The starting design was an antibody Fv that sat across the strands and an acidic loop of its target, a HicB family antitoxin from a Flavobacterium type II toxin-antitoxin system. No experimental measurements were used, so all structures and binding effects here are computational predictions.

Target: MKIIKIIVEETKDGFTAYADNIEGIYAGGDTLQEVKQSVLNAIRLLKENNTPENVPDVLKGDYQITYS

Starting design: VH: EVQLVESGGGLVQPGGSLRLSCAASGFTISSYRMHWVRQAPGKGLEWVAYIRIRRGSIYYADSVKGRFTISADTSKNTAYLQMNSLRAEDTAVYYCARRDLFFSAGWPAVDYWGQGTLVTVSS VL: DIQMTQSPSSLSASVGDRVTITCRASQSIISGLAWYQQKPGKAPKLLIYSASNLQSGVPSRFSGSRSGTDFTLTISSLQPEDFATYYCQQSRDLVELTFGQGTKVEIK

Predicted complex (target, then binder):
């Protein structure tokens, strides 16, 4: 089981998020729930927009997402 | 089709005032982050002001704080920049710009700019 | 405050040349960087967002990359319509837009 560690930051006007261990996962929203949904969408888009050999290994199989 | 059209620029003496308008079409300004960005002749781009209508968020660059006021009229889909106590260094082309509220496909940038309106502050 | 230092301030190149422009952020902005092209008398045009994502309708000869706080715009084979001024802009901050000083690309 691989872990995707998402770092969430509150900004002056909203929230941003990025993956600690994956390039290309960036998300934003006005609430934590919106950010979590945006993270799921970002992961889907990364998989869709890359050839299989370019998908990060942590996304190739079972993984768990943690938020901090 | 997304368009931003600035108007209201002109020649004004130092200490004077002008009001710029940014008429938007093809999208609803309350659904985006709206910015004013200026460019002095022969110089680079400088952020001026930000408005996010639904949250009531407004921010200014330090160089214009207390002199400029950004606002919007959602019924006209138009943003405004009221510029008071104008100085020579405010001379620039003023652009209206939009940026997405939310993102999942990377950090959003300014995807549409107006053509700009020239403000000249000269004695 | 995040500052963006862009280099070079100008360069001369010929059609077909590979052109590289660099932008450095004063602190981490992750991949929150955009590149714009501006021709005289025109508004800027978005080329690259999120450091390396090509904006729709932009030719594939444009590409962006990141190494830490150093960002690079590359034009793989310069075309006549590419002579312009290029700006980087930090987009990590959702409120402020901070631009580099610009790079003027001129015909040799």
């Amino acid at each position: 089981m691989k872990i995707i560690k998402i770092i969430v930051e509150e900004t002056k006007d909203g929230f941003t998020a990025y993956a600690d261990n994956i390039e290309g996962i960036y998300a934003g929203g006005d609430t934590l729930q919106e950010v979590k949904q945006s993270v799921l969408n970002a992961i889907r888009l990364l998989k869709e927009n890359n050839t299989p050999e370019n998908v990060p290994d942590v996304l190739k199989g079972d993984y768990q997402i943690t938020y901090s | 089709e997304v368009q931003l059209v600035e108007s209201g620029g002109g020649l004004v003496q130092p200490g004077g005032s002008l009001r710029l308008s940014c008429a938007a079409s093809g999208f609803t300004i309350s659904s985006y982050r709206m910015h004013w960005v200026r460019q002095a002749p022969g110089k680079g781009l400088e952020w001026v002001a930000y408005i996010r209508i639904r949250r009531g968020s407004i921010y200014y660059a330090d160089s214009v704080k207390g002199r400029f006021t950004i606002s919007a009229d959602t019924s006209k889909n138009t943003a405004y920049l009221q510029m008071n106590s104008l100085r020579a260094e405010d001379t620039a082309v003023y652009y209206c710009a939009r940026r997405d509220l939310f993102f999942s496909a990377g950090w959003p940038a300014v995807d549409y700019w107006g053509q700009g309106t020239l403000v000249t502050v000269s004695s | 405050d995040i500052q963006m230092t862009q280099s070079p301030s100008s360069l001369s190149a010929s059609v077909g040349d590979r052109v590289t422009i660099t932008c450095r952020a004063s602190q981490s902005i992750i991949s929150g960087l955009a590149w714009y092209q501006q021709k005289p008398g025109k508004a800027p045009k978005l080329l690259i967002y999120s450091a390396s994502n090509l904006q729709s309708g932009v030719p594939s000869r444009f590409s962006g990359s990141r190494s830490g706080t150093d960002f690079t715009l590359t034009i793989s084979s310069l075309q006549p319509e590419d002579f312009a001024t290029y700006y980087c802009q930090q987009s990590r901050d959702l409120v402020e837009l901070t631009f580099g000083q610009g790079t003027k690309v001129e015909i040799k």

H: and L: mark the antibody's heavy and light chains, target residues have no prefix, and numbering is sequential along each chain. H:Arg33, H:Arg52 and H:Arg55 formed salt bridges with Asp13, the latter two also reaching Asp30. From CDR-H3, H:Phe103 and H:Trp107 lay on the strands around Thr16 and Tyr26, while the light chain contacted Tyr26, Glu9 and Lys12. Each variant was built on the current lead, initially this design, and compared with it.

The first variant, H:F103I + L:R92L, was a comparable predicted binder and was not kept. H:Phe103 had covered Thr16 and Tyr26 through Gly28, with a backbone hydrogen bond to Gly28; isoleucine rested on the helix at Glu34 instead. L:Leu92 gave up the Glu9 salt bridge but packed on Tyr26, which may have compensated.

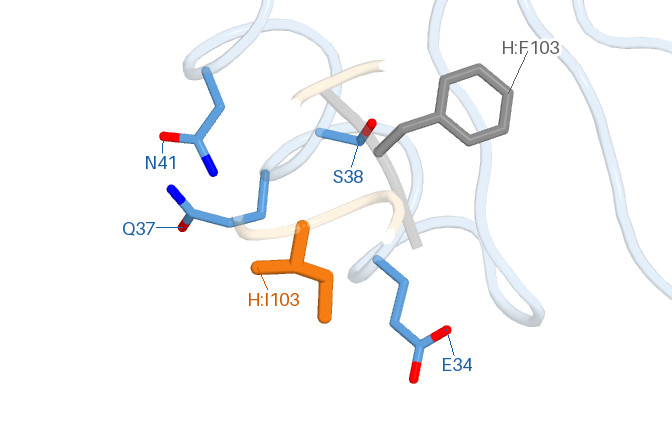
H:F103I near Glu34, Gln37, Ser38 and Asn41, with the old binder laid onto the new pose; in close-ups, old side chains are gray, new ones orange and target residues blue. Dashes in these pictures mark polar contacts in a single prediction; the text counts only contacts that most of the models share.

L:V95E was expected to bind about as well as the lead. Glutamate kept valine's packing on Lys12 and added hydrogen bonds to Thr11 and the Asp13 backbone. However, the salt bridges from H:Arg33 to Asp13 and from L:Glu96 to Lys12 disappeared, suggesting an even trade.

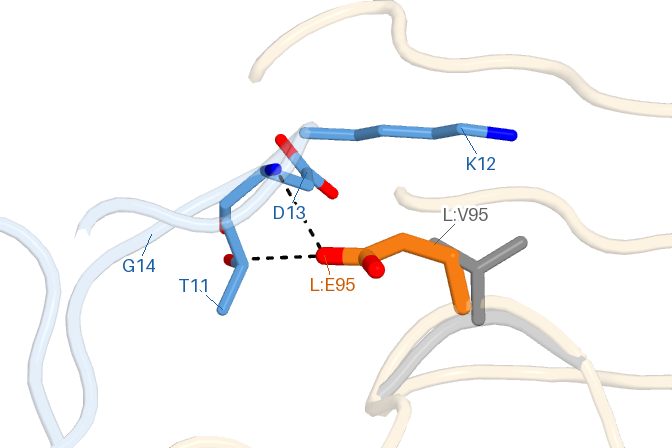
L:V95E beside Thr11, Lys12 and Asp13.

H:F102I also left predicted binding essentially unchanged. Phenylalanine had rested on Gly29, Asp30 and Glu34, whereas isoleucine only grazed that area, so the ring seemed dispensable.

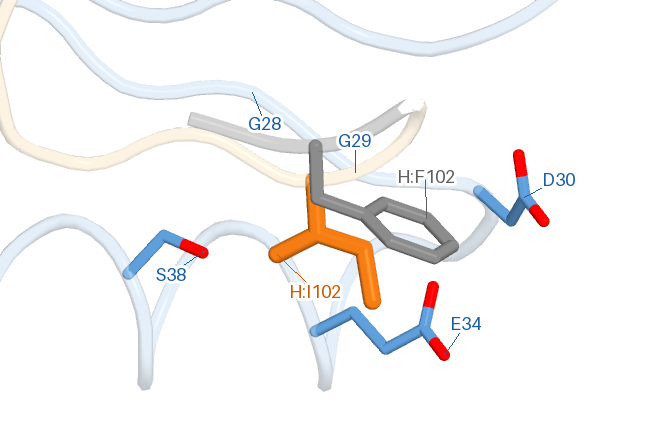
H:F102I near Gly29, Asp30 and Glu34.

H:Y59D + H:S104Y was a much poorer predicted binder. H:Tyr59 had packed on Lys12, and H:Ser104 had fitted against the helix, hydrogen-bonding to the Ser38 backbone. The variant could not be placed reliably, so lost packing and crowding of the helix were only possible explanations.

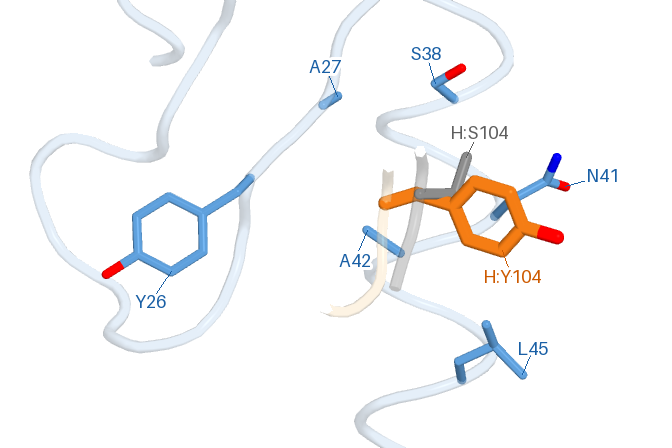
H:S104Y near Ser38, Asn41 and Ala42.

H:Y59N + L:E96D was expected to be a weaker binder. Both mutations shortened side chains that met Lys12, removing the tyrosine's packing and the glutamate's salt bridge. Aspartate kept the charge but apparently lacked the reach, though the two effects could not be separated.

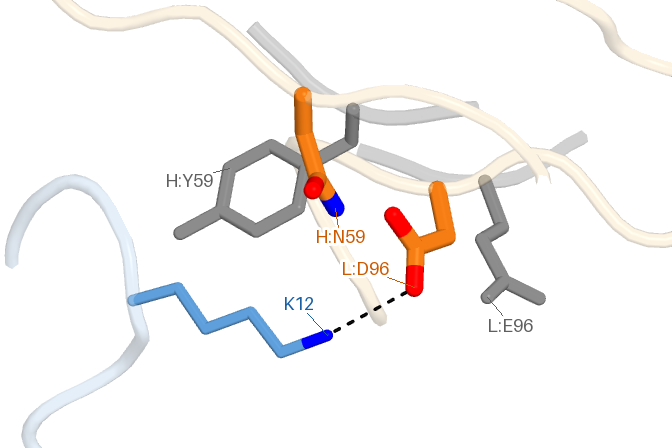
H:Y59N + L:E96D around Lys12.

H:S57R, in CDR-H2, gave a better predicted binder and became the current lead. Serine had hydrogen-bonded to Asp13; arginine packed against it and formed salt bridges with both Asp13 and Asp30. H:Arg55 released Asp13 and settled on Asp30. A long, positive side chain plausibly suited this site because it could span the neighboring acids.

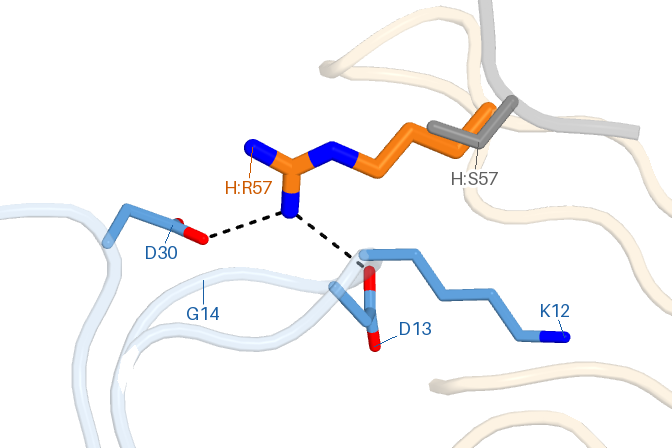
H:S57R with Asp13 and Asp30.

Next came H:R33M + H:R55A + H:Y59H, expected to be a far weaker binder. It removed the arginines paired with Asp13 and with Asp30 and Glu34, along with the tyrosine on Lys12. No dependable pose emerged. Losing positive charge opposite an acidic surface was a likely contributor, but no mutation was isolated.

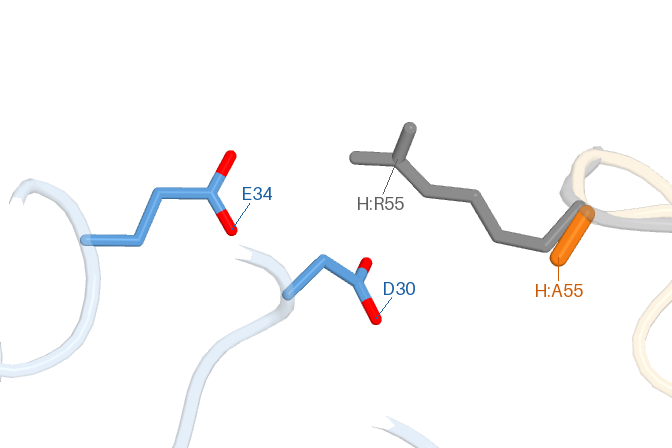
H:R55A near Asp30 and Glu34, with the variant laid onto the earlier design's pose.

H:R52K + H:G106Y was neither a better nor a poorer predicted binder, and the lead stood. Lysine preserved the salt bridges to Asp13 and Asp30, while H:Tyr106, like glycine, only brushed Tyr26. H:Arg57 lost its salt bridges as H:Arg54 engaged Asp30 and Glu34, suggesting that the basic residues could share this work.

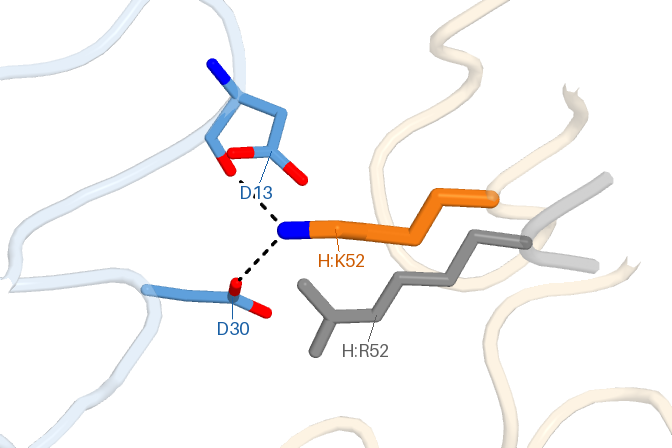
H:R52K with Asp13 and Asp30.

The variant H:A109G + L:G32A + L:R92K was expected to be a stronger binder, and all three mutations were carried forward. Neither H:109 nor L:32 touched the target consistently, before or after. L:Lys92 kept the Glu9 salt bridge but lacked arginine's hydrogen bond to Thr16, and L:Glu96 let go of Lys12. The contacts did not explain the gain; altered loop shape was one possibility.

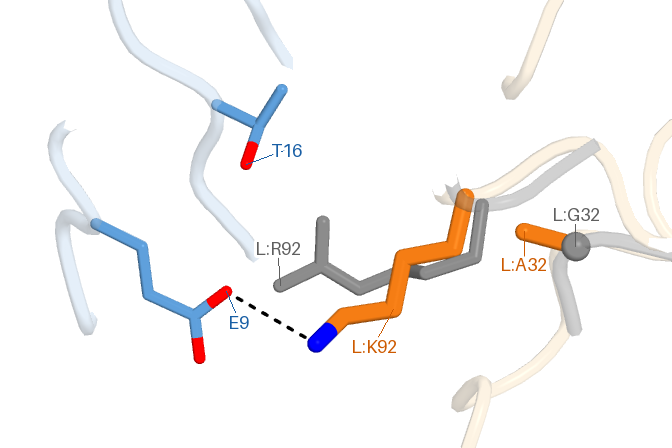
L:R92K + L:G32A near Glu9 and Thr16.

H:Y59R was a much poorer predicted binder. Tyrosine had packed on Lys12 and hydrogen-bonded to its backbone, but arginine hardly met it, and H:Tyr50 lost its packing on Asp13. Charge repulsion may have contributed. Since acidic and neutral replacements had also fared badly in combinations, loss of the tyrosine's fit was the more general inference.

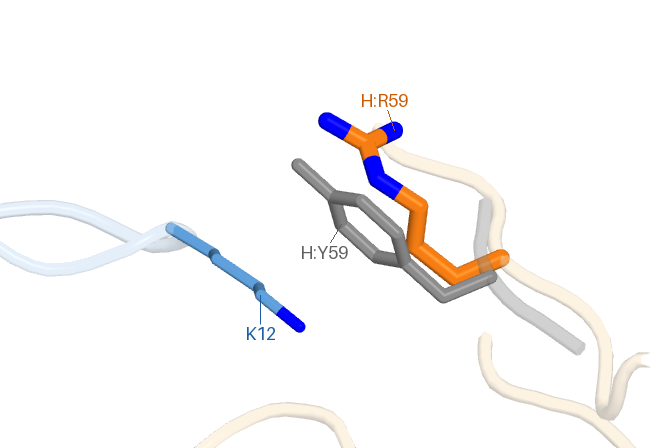
H:Y59R beside Lys12.

With H:S104N + L:S31G, the design was a better predicted binder and took over as the current lead. H:Ser104 by then only skimmed Leu45, and asparagine was similarly loose against Ala42 and Leu45. L:Ser31 had packed on and hydrogen-bonded to Tyr26; glycine bonded to it through the backbone. Removing the side chain may have eased the approach of CDR-L1, but either mutation could have supplied the gain.

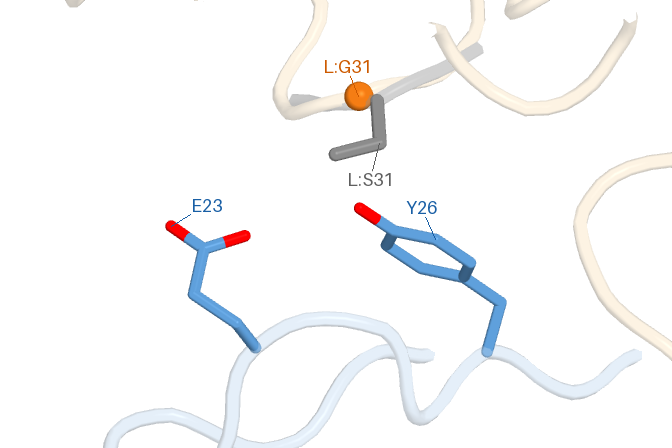
L:S31G near Glu23 and Tyr26.

L:D93Y was expected to be a weaker binder. Aspartate had lain lightly against Lys12, and tyrosine made only glancing contact with Thr11. Elsewhere, H:Arg57 lost its salt bridges and H:Phe103 left Tyr26. Despite new contacts at Asp13, the ring seemed to unsettle more than it added.

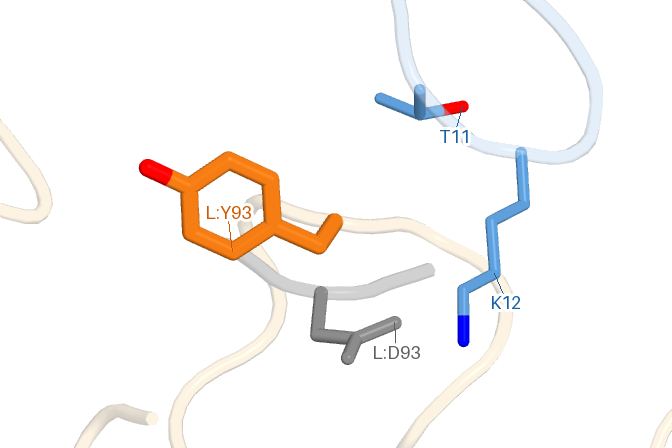
L:D93Y beside Thr11 and Lys12.

H:Y50H + H:G106R made a far poorer predicted binder. H:Tyr50 had packed on and hydrogen-bonded to Asp13, whereas the shorter histidine held no lasting contact. H:Tyr59 moved from Lys12 toward Asp13. H:Arg106 only skirted Gly24 and Tyr26, and L:Gly31 lost its hydrogen bond, so both regions were disturbed.

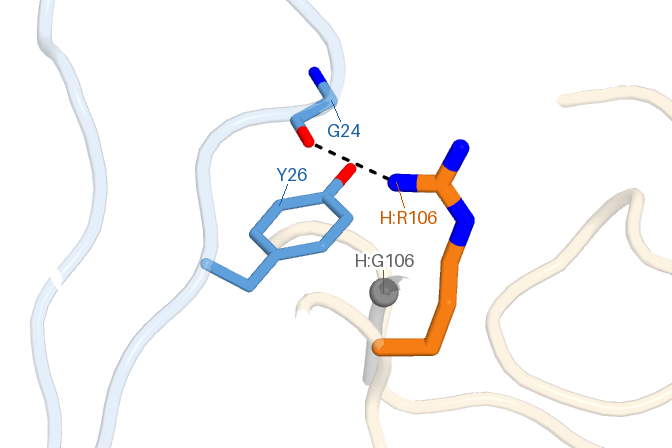
H:G106R near Gly24 and Tyr26.

H:R55F + H:N104S + L:D93W was a poorer predicted binder. Phenylalanine could not replace the salt bridges to Asp30 and Glu34, and the restored serine merely brushed Leu45. Tryptophan did pack on Glu9 and Thr11, but, as with tyrosine there, H:Phe103 left Tyr26 and H:Arg57 left Asp30. The added packing apparently did not cover the losses.

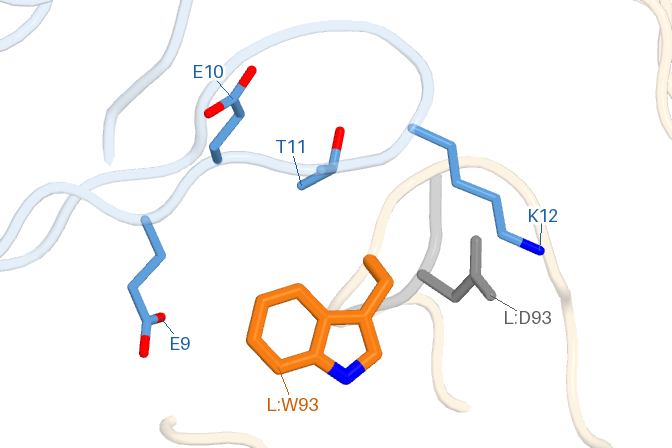
L:D93W beside Glu9, Thr11 and Lys12.

H:G106Y alone was expected to be a much weaker binder. The ring made little more contact with Tyr26 than glycine had, while L:Gly31 lost its hydrogen bond and H:Arg57 its bridge to Asp30. The same mutation had been tolerated alongside H:R52K in an earlier lead, so its cost appeared to depend on context, perhaps on the since-altered CDR-L1 and CDR-H3.

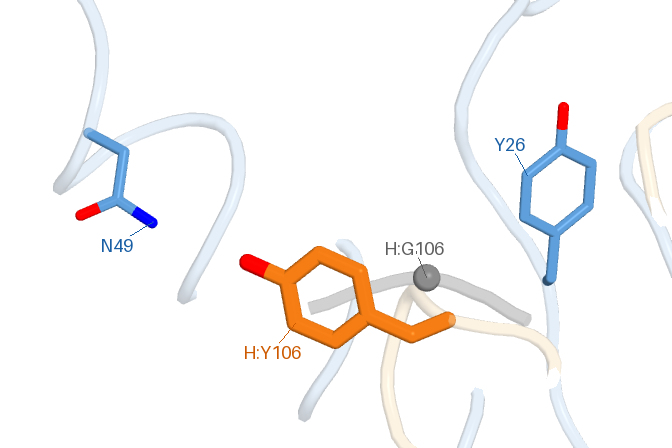
H:G106Y near Tyr26 and Asn49.

The pair H:R52N + H:F103Y yielded a poorer predicted binder. Asparagine replaced the salt bridges to Asp13 and Asp30 with hydrogen bonds. H:Tyr103 left the strand at Tyr26 through Gly28, its backbone bonding to Asn41 instead. The pose shifted, and H:Arg55 and H:Arg57 both released Asp30. Either the lost charge or the added hydroxyl could have been responsible.

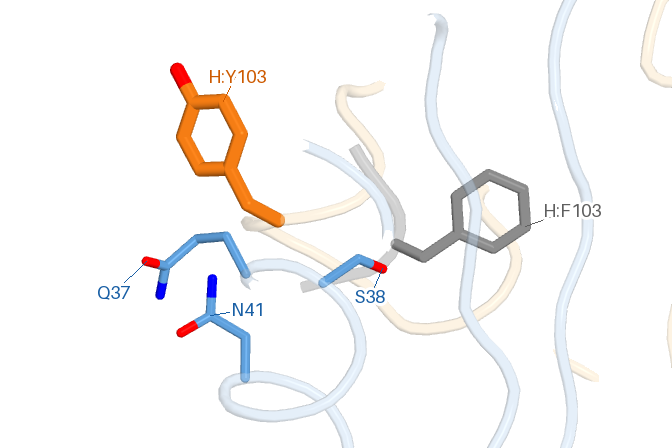
H:F103Y near Gln37, Ser38 and Asn41, with the old binder laid onto the new pose.

H:F103Y + H:G106L + L:G31F was expected to be a far weaker binder. Tyrosine again failed to reproduce phenylalanine's strand packing. H:Leu106 and L:Phe31 both packed on Tyr26, but the glycine's hydrogen bond and the packing of L:Ile30 were gone. The larger side chains may have competed for the same space.

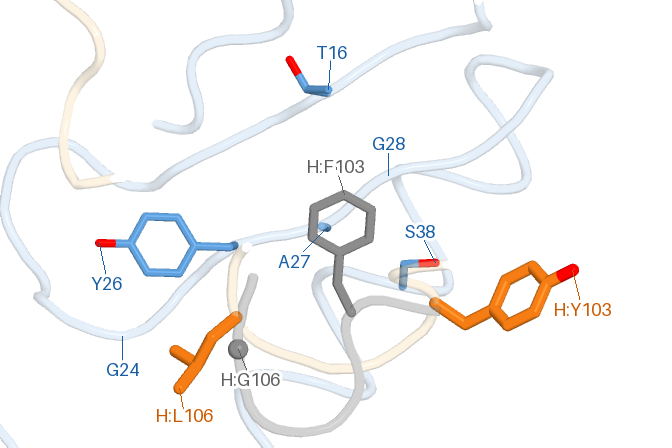
H:F103Y + H:G106L around Tyr26, Gly28 and Ser38.

The best design overall carried H:S57R + H:S104N + H:A109G + L:S31G + L:G32A + L:R92K. It was a much better predicted binder than the start, with a confidently modelled interface.

Final design: VH: EVQLVESGGGLVQPGGSLRLSCAASGFTISSYRMHWVRQAPGKGLEWVAYIRIRRGRIYYADSVKGRFTISADTSKNTAYLQMNSLRAEDTAVYYCARRDLFFNAGWPGVDYWGQGTLVTVSS VL: DIQMTQSPSSLSASVGDRVTITCRASQSIIGALAWYQQKPGKAPKLLIYSASNLQSGVPSRFSGSRSGTDFTLTISSLQPEDFATYYCQQSKDLVELTFGQGTKVEIK

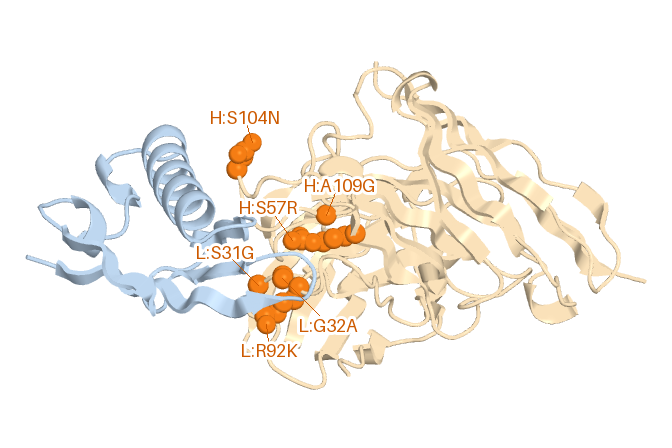
The final complex, with the target pale blue, the binder pale orange and side chains that differ from the start as orange spheres.

For this target, the predictions favored long, positive side chains at H:33, H:52, H:55 and H:57 facing Asp13, Asp30 and Glu34, with lysine at L:92 opposite Glu9. Beside them, they favored tyrosines at H:50 and H:59 against Asp13 and Lys12. The strands were best covered by the hydrophobic H:Phe103, H:Trp107, L:Ile30 and L:Leu94, with glycines at L:31 and H:106 leaving room around Tyr26. The changes to avoid, several seen only in combination, were neutralizing the basic cluster, replacing either tyrosine, adding a hydroxyl to H:Phe103, placing aromatics at L:93, and adding bulk beside Tyr26 in the final design.